The target is a DUF4326 domain-containing protein from Acinetobacter, possibly a single domain of it.

Target sequence: MSNVLVFLPQEFNCYSKIARKLTRITSFFSNFKLSCPHDPHSLLKQYFAQNTNCTDLIICEEWKNLEYTHVVIFDDGEVFSEEVSFFQKNKIPLRVIPIKITRVINIHHHPKFKNIKKSEEYEYIGRGSIWGNPYAMNGAEQESREEVINKFKYDFDKDILMKAKREDVYHLAGKRLGCFCKPHDCHGDIIAHFLNEWDDGL

Starting nanobody (numbered sequentially along the chain, as is the target): EVQLQASGGGLVQAGGSLRLSCAASRSLSSFEYMGWYRQAPGKQRELVASINSDGDLYYPDSVKGRFAISRDNAENTVYLQMNSLKPEDTAVYYCNTVDDDLEEFWGQGTQVTVSS

Co-folded model of the target and the binder:
Amino acid sequence: MSNVLVFLPQEFNCYSKIARKLTRITSFFSNFKLSCPHDPHSLLKQYFAQNTNCTDLIICEEWKNLEYTHVVIFDDGEVFSEEVSFFQKNKIPLRVIPIKITRVINIHHHPKFKNIKKSEEYEYIGRGSIWGNPYAMNGAEQESREEVINKFKYDFDKDILMKAKREDVYHLAGKRLGCFCKPHDCHGDIIAHFLNEWDDGL
Amino acid sequence: EVQLQASGGGLVQAGGSLRLSCAASRSLSSFEYMGWYRQAPGKQRELVASINSDGDLYYPDSVKGRFAISRDNAENTVYLQMNSLKPEDTAVYYCNTVDDDLEEFWGQGTQVTVSS
Repeated sequence: MSNVLVFLPQEFNCYSKIARKLTRITSFFSNFKLSCPHDPHSLLKQYFAQNTNCTDLIICEEWKNLEYTHVVIFDDGEVFSEEVSFFQKNKIPLRVIPIKITRVINIHHHPKFKNIKKSEEYEYIGRGSIWGNPYAMNGAEQESREEVINKFKYDFDKDILMKAKREDVYHLAGKRLGCFCKPHDCHGDIIAHFLNEWDDGL
Repeated sequence: EVQLQASGGGLVQAGGSLRLSCAASRSLSSFEYMGWYRQAPGKQRELVASINSDGDLYYPDSVKGRFAISRDNAENTVYLQMNSLKPEDTAVYYCNTVDDDLEEFWGQGTQVTVSS
């Protein structure tokens, strides 16, 4: 019985890409089980519910104790390096699916990006950038953090941002988005969430 | 050009308090970020407090609960309130700002010495 152990980064939230990749990988199995240590967006639960060839889904943090036969890792190059090395060293059948994960970072914790507006791996999204949130918490109306983020979200969803077109956002996919806001919520989270749900077709 | 004038350093006994000031030559609203760094002899410069344009505060664990950054927009001045001072807080303290174009500005240092 094939048991496919799947690793997903916490931020990854694209069902159509998972479904496409898993269906292709399992196309030669008549029936199989899925296992995962975590399913943070219930993507594997949805796959199990929608694919009758998948006969069981086992969620178990102690994945080493499972009798898996195959491993699939959706990997951004950052979070699963130890797992990839482990399965390669032990000659376990492994498929690594490269994905892009977009994350908002506080520049204070990443000095290599200090004073950089953009690069292949990074883009500044704070005030003064084309991605900046024009709504201020300490303006005349004294709006809350949630309210200024919701106003940015509305403009983003409706493609009415002042300095940028929403279609240009895809150039940010997989980048670190720099601000001075984290760990507090900010408008960059709207961008990152959108991109981490996006199916790049690959 | 932005000028930052740091002041308020001095000698204080352990357990004491001190308030540093950083007067800016330009409106504080023009900065995305304002912060305080310190550098002890033989050590690298380290961030001890920051405030961004939205009022988000950051403190490393070494000073959290003892140091407080604040600002006075009318006086174009950023403050660092340092309480429960320890000898290991002895350092030259620098204020720093970053504008919307990510241009960085530094004040002259002010010495803080904490005696046991």

All structures and binding changes described here are computed predictions, not laboratory measurements.

The prediction for the first mutant, Y33Q/S50Y/D56G/D101N, is a large loss in affinity. In the starting design, binder Y33 packs against target H108 and F180, S50 hydrogen-bonds to target H108, and D56 forms a salt bridge with target R145. Binder D101 only grazes target K117. The mutant has no reliable pose, so the loss cannot be apportioned among the mutations, and the starting design remains the reference.

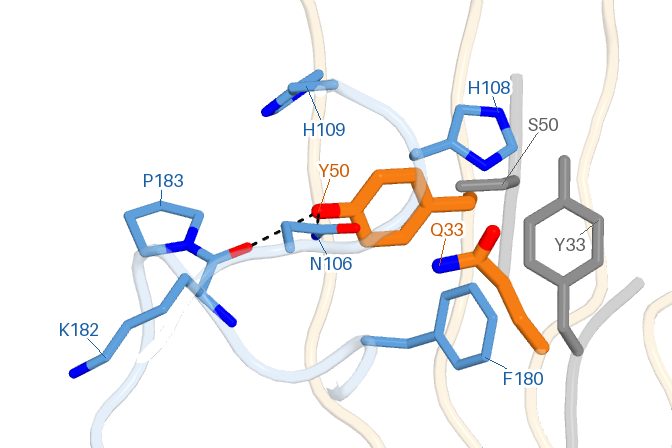
S50Y and Y33Q are shown near target H108, H109 and F180, with old side chains in gray, new ones in orange and target residues in blue. Only one of the repeated predictions is pictured each time, with dashes for its possible hydrogen bonds; the description keeps to bonds found in a majority of the models.

S53A/D54L probably impairs binding, according to the model. In CDR2, A53 largely gives up the serine's packing against target R127, while L54 keeps contact with target M137 and reaches R145. Binder E32 and V98 gain contacts, but the hydrogen bond from S50 to target H108 disappears, as does packing by binder Y58 and L102. These losses may outweigh the gains, and the reference is unchanged.

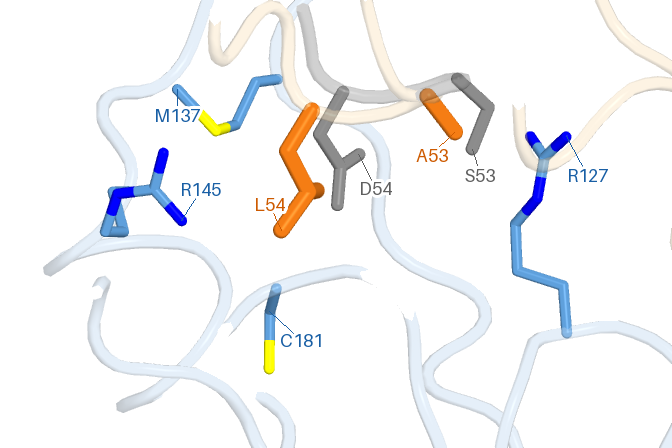
D54L and S53A are shown with target R127, M137, R145 and C181.

Y33H/E104D is expected to improve binding. In CDR1, H33 preserves the ring packing against target H108 and F180 and adds a hydrogen bond to H108. In CDR3, the shorter D104 keeps the salt bridge with target K114 and gains a hydrogen bond to N115. Either new bond could account for the gain. This mutant becomes the reference.

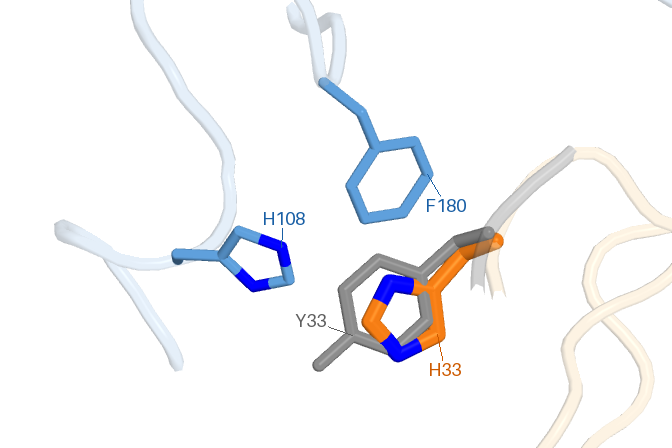
Y33H is shown with target H108 and F180.

For the S29F/L102I mutant, predicted affinity falls steeply relative to the reference. Binder S29 hydrogen-bonds to target R127 through the backbone, an interaction that need not depend on the side chain. Binder L102 packs against target N115, K117 and Y124, where isoleucine's branch near the backbone might fit differently. No dependable pose is available to separate the effects, and neither mutation is kept.

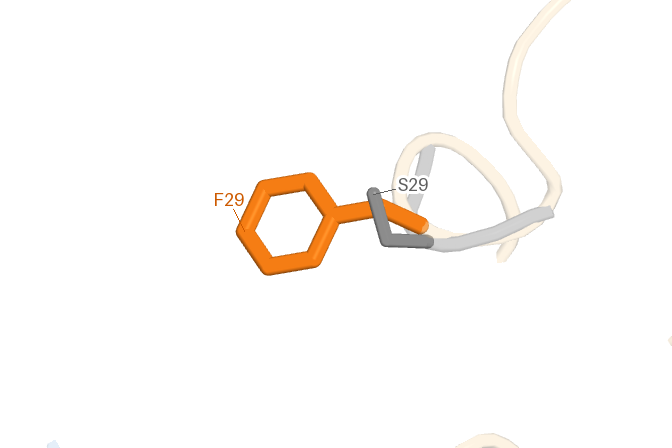
S29F is laid onto the earlier design's pose, with no target residue close enough to be drawn.

With D54E/V98R applied, modelled binding is greatly reduced. Binder E54 adds a hydrogen bond to the backbone of target M137, and R98 bonds to target N115 and the K114 backbone. However, R98 also brings a positive charge close to that of K114, and binder Y37, L102 and D104 lose contacts with target K114 or N115. Repulsion and displaced neighbors plausibly cost more than the new bonds return, and the reference stands.

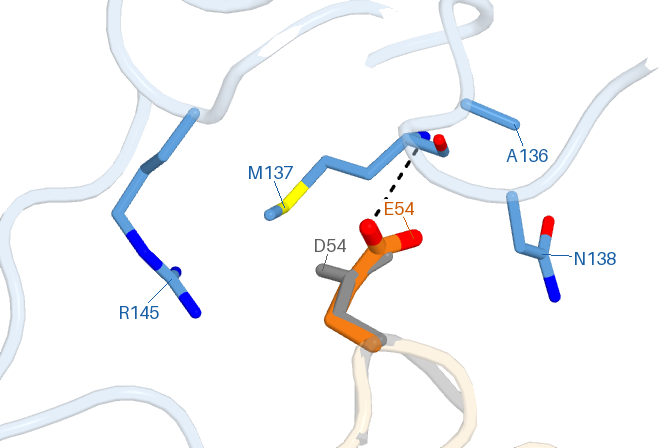
D54E is shown with target A136, M137, N138 and R145.

The computed result for F31Y/D104Q is a large drop in affinity. Binder F31 has only marginal contact with target R127, whereas D104 engages target K114 and N115. Glutamine can hydrogen-bond but cannot form a salt bridge, making the lost charge a reasonable suspect. The mutant cannot be placed with confidence and is discarded.

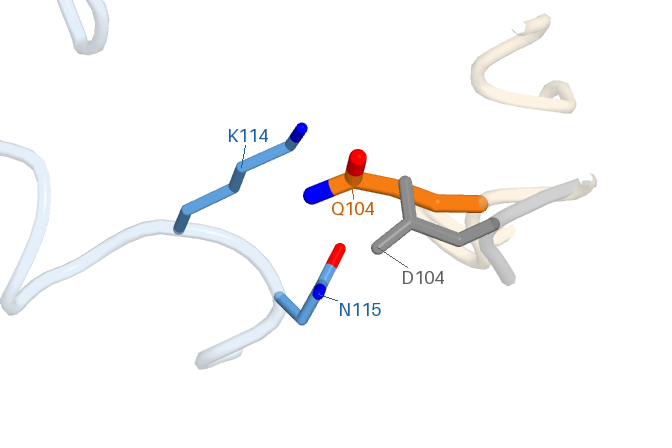
D104Q is laid onto the earlier design's pose beside target K114 and N115.

S29F/H33Y/S53M/Y58T probably improves binding by a wide margin in the model. Binder F29 retains the backbone hydrogen bond to target R127 and adds packing against N138. The restored Y33 still packs against target H108 and F180, but hydrogen-bonds to K114 instead of H108. Binder M53 trades a backbone bond to target N138 for packing on R127. The smaller T58 leaves target H109, stays against H108 and hydrogen-bonds to N106.

Binder E32, S50 and D56 also gain contacts, while Y37 and D100 lose some. No mutation can be credited alone, and all four enter the new reference. Their success with F29 present suggests that L102I contributed to the earlier S29F/L102I loss.

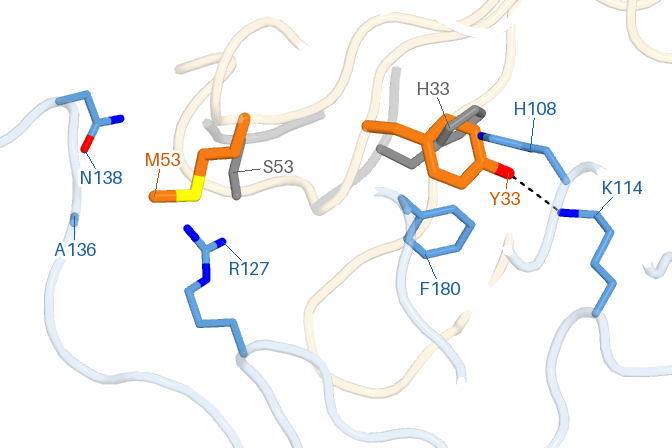
H33Y and S53M are shown with target H108, K114, R127, A136, N138 and F180.

F29L/D56K/D100N/D104N is expected to weaken binding severely. Binder D56, D100 and D104 pair with target R145, R127 and K114, respectively. The mutations reverse the first charge and neutralize the others, while also shrinking the side chain that lies against target N138. No credible pose emerges, but poorer charge complementarity is a likely cause. The reference is retained.

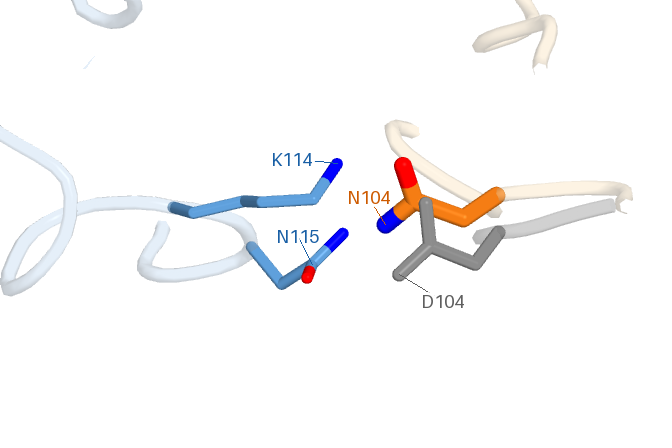
D104N is laid onto the earlier design's pose beside target K114 and N115.

For the F29S/S30D/D100N/D101E mutant, computed affinity falls far below that of the reference. Binder S29 and D30 make no persistent target contact, so the bond from position 29 to target R127 and its packing on N138 are gone. N100 loses the salt bridge to R127, and binder Y33 no longer bonds to target K114. E101 preserves the salt bridge that D101 makes with target K117. The loss seems to center on the weakened hold on R127, and the mutant is dropped.

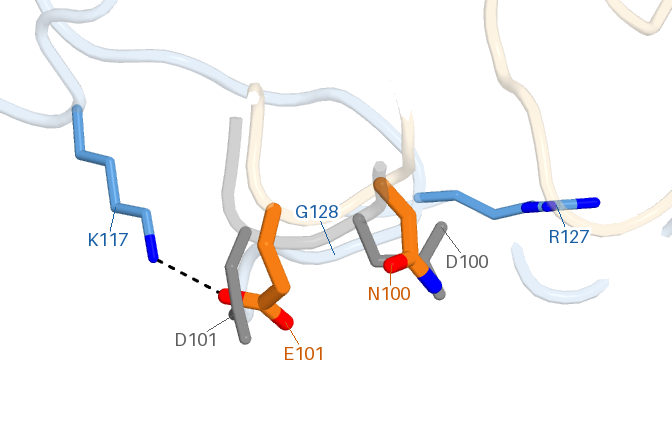
D100N and D101E are shown with target K117, R127 and G128.

With D54M/L102I applied, predicted binding is reduced. Binder position 54 moves from target M137 to A136 and R145. I102 keeps the backbone hydrogen bond to target N115 and the packing on N115 and Y124, but loses contact with K117. This suggests that isoleucine covers the site less fully than leucine, although the methionine's effect is not isolated. The reference does not change.

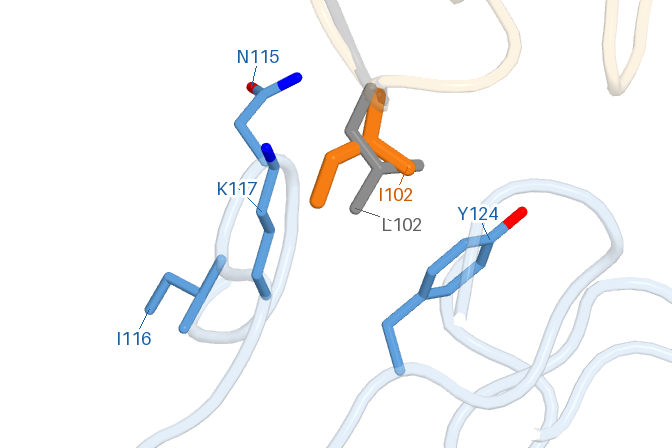
L102I is shown with target N115, I116, K117 and Y124.

The model's reading of V98I/L102I is a large loss in affinity. Binder V98 packs against target F180, and L102 lies along target N115, K117 and Y124. Both replacements are chemically conservative, yet the mutant has no well-defined pose and is not kept. L102I has now appeared in losses with three different partners, which points toward a shape requirement at this CDR3 position.

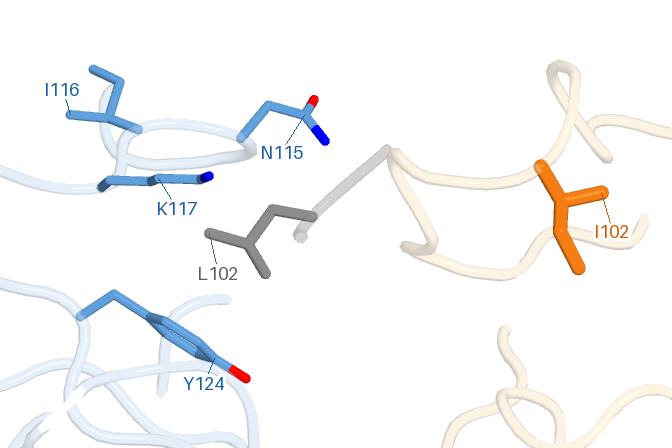
L102I is laid onto the earlier design's pose beside target N115, I116, K117 and Y124.

E32I/N52Y probably impairs binding heavily, as modelled. Binder E32 forms a salt bridge with target R127, hydrogen-bonds to Y124 and packs on F180, while binder N52 hydrogen-bonds to the F180 backbone. Isoleucine cannot make the polar contacts, and tyrosine is probably too long to reproduce the asparagine's bond. The pose is too uncertain to confirm either explanation, and the reference stays.

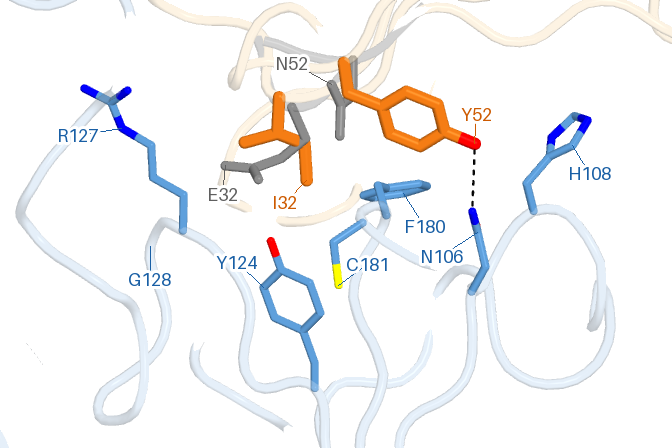
E32I and N52Y are shown near target H108, Y124, R127 and F180.

D54N/D101Y is expected to weaken binding sharply. Binder D54 packs against target M137, and D101 pairs with target K117. Asparagine preserves the size at position 54, but tyrosine replaces a salt-bridging group with a bulky ring. Both mutations remove negative charge facing a surface rich in basic residues, which may contribute. The mutant yields no trustworthy pose and is set aside.

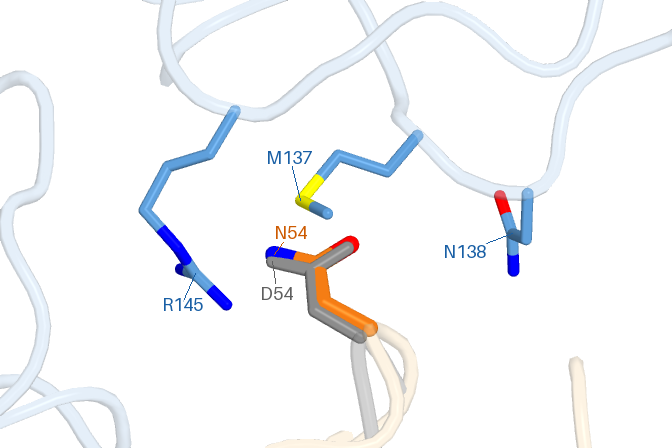
D54N is shown with target M137, N138 and R145.

For the Y33W/D101E mutant, modelled affinity falls far short of the reference. Tryptophan is larger than binder Y33, which sits against target H108 and F180, and lacks the hydroxyl available to bond to K114. E101 retains its charge and reached target K117 in an earlier mutant, so crowding at position 33 is the more plausible cause. With no firm pose this remains an inference, and neither mutation advances.

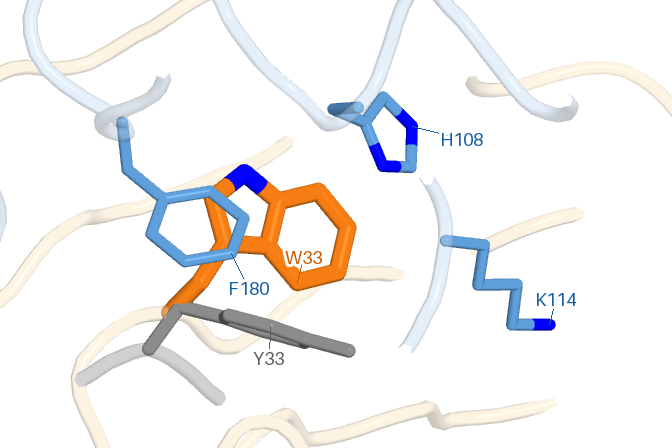
Y33W is shown with target H108, K114 and F180.

With S50N/D54F/V98M/D101W applied, computed binding is strongly reduced. Every replacement is larger than the original, at binder positions that contact target H108, M137, F180 and K117, respectively. The mutations also remove the serine hydroxyl beside H108 and the acid paired with K117. The mutant cannot be positioned reliably, so bulk and lost polar contacts cannot be distinguished. The reference holds.

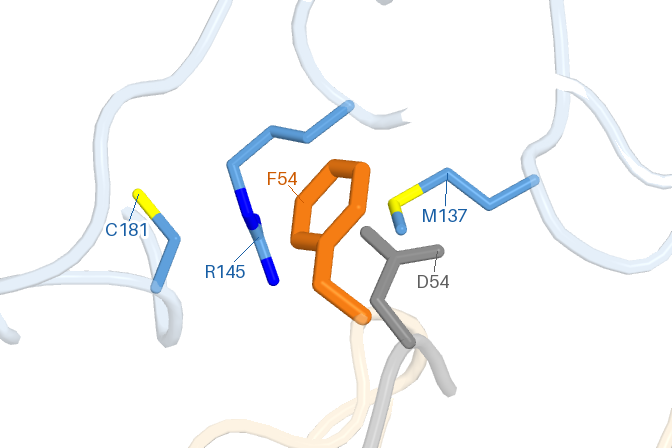
D54F is laid onto the earlier design's pose beside target M137, R145 and C181.

The prediction for D54M/V98I is a gain in affinity. Binder M54 packs against target R145 and V148 instead of M137, a setting that plausibly suits a flexible nonpolar chain. I98 maintains the contact with target F180, and framework Y37 now packs on target K114. Binder E32 exchanges its salt bridge with target R127 for packing and a bond to that residue's backbone. Binder F29 and Y33 lose their hydrogen bonds to target R127 and K114.

The pair becomes the reference. Each of these mutations was previously part of a loss alongside L102I, which strengthens the case against isoleucine at 102 without showing which of them supplies this gain.

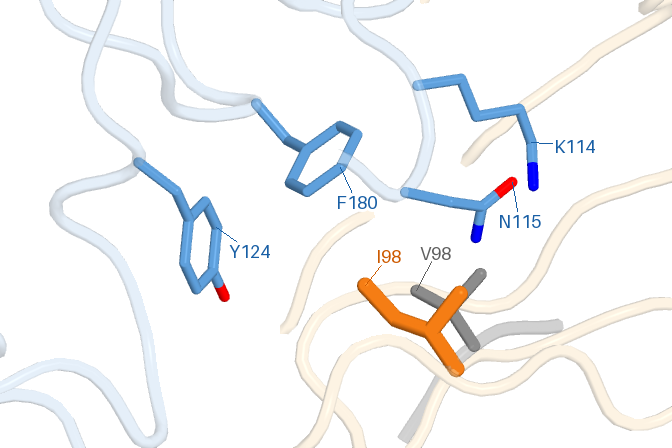
V98I is shown with target K114, N115, Y124 and F180.

F31Y/D56F/T58N/D100E probably impairs binding greatly, judging by the model. Phenylalanine eliminates the salt bridge from binder D56 to target R145 and adds bulk near target C181 and H184. The mutant also alters binder T58, which bonds to target N106, and lengthens the acid paired with target R127. Binder F31 is peripheral. No convincing pose is found to identify the cause, and the mutations are rejected.

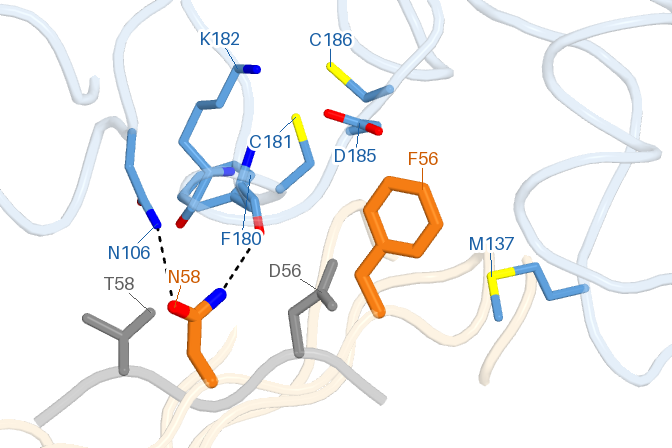
D56F and T58N are shown near target N106, F180, C181 and K182.

F29H/N52L/N96Q/I98Y is expected to weaken binding substantially. Binder F29 and N96 touch the target only lightly in the reference, whereas N52 and I98 both engage target F180. Leucine cannot supply the asparagine's hydrogen bond, and tyrosine may be too large at 98. The pose is unresolved, leaving these explanations tentative and the reference unchanged.

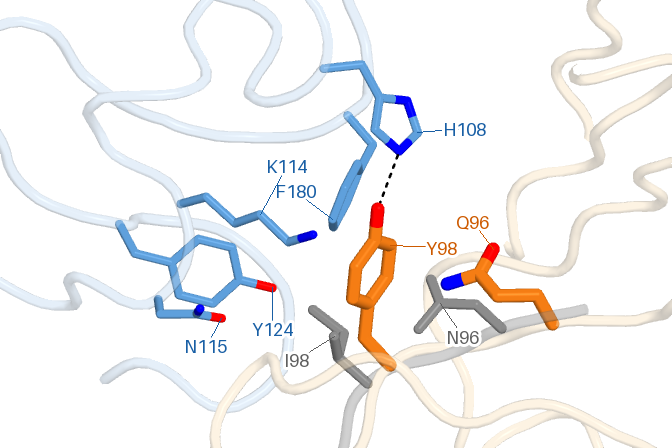
I98Y and N96Q are shown with target H108, K114, N115, Y124 and F180.

The best design overall carries S29F/S53M/D54M/Y58T/V98I/E104D, with position 33 returned to tyrosine. It has a confidently modelled interface and is predicted to bind far better than the starting nanobody.

Final sequence: EVQLQASGGGLVQAGGSLRLSCAASRSLFSFEYMGWYRQAPGKQRELVASINMMGDLTYPDSVKGRFAISRDNAENTVYLQMNSLKPEDTAVYYCNTIDDDLEDFWGQGTQVTVSS

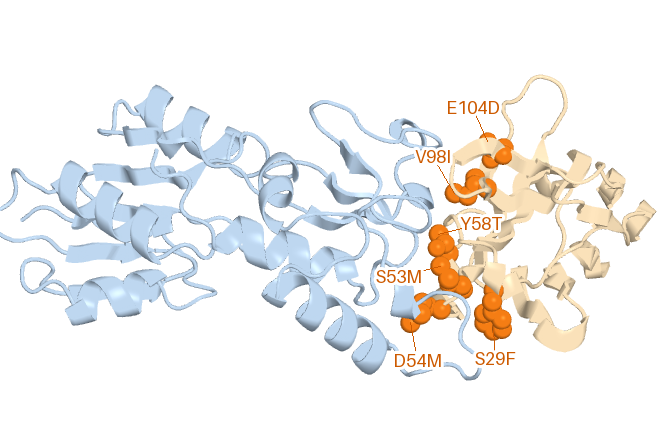
The final complex is shown with the target in pale blue, the binder in pale orange and the side chains that differ from the start as orange spheres.

The predictions favor a binder that meets this target's basic residues with acids. Binder D56 pairs with target R145, D100 with R127, D101 with K117 and D104 with K114, while E32 lies against R127 and bonds to its backbone. Every mutant that neutralizes or reverses one of these charges fares worse, although always in combination with other mutations.

Around target H108 and F180, the predictions favor tyrosine or histidine at binder position 33, small polar side chains at 50, 52 and 58, and isoleucine or valine at 98. Leucine at 102 appears to suit the surface formed by target N115, I116, K117 and Y124. In the best design, methionines at 53 and 54 cover target A136 and M137, and R145 and V148, respectively. Binder F29 is retained but ends with little direct contact.

The changes the predictions argue against are loss of the paired acids, isoleucine at 102, a positive charge at 98 beside target K114, and larger side chains at 33, 50 and 52 or a ring at 98.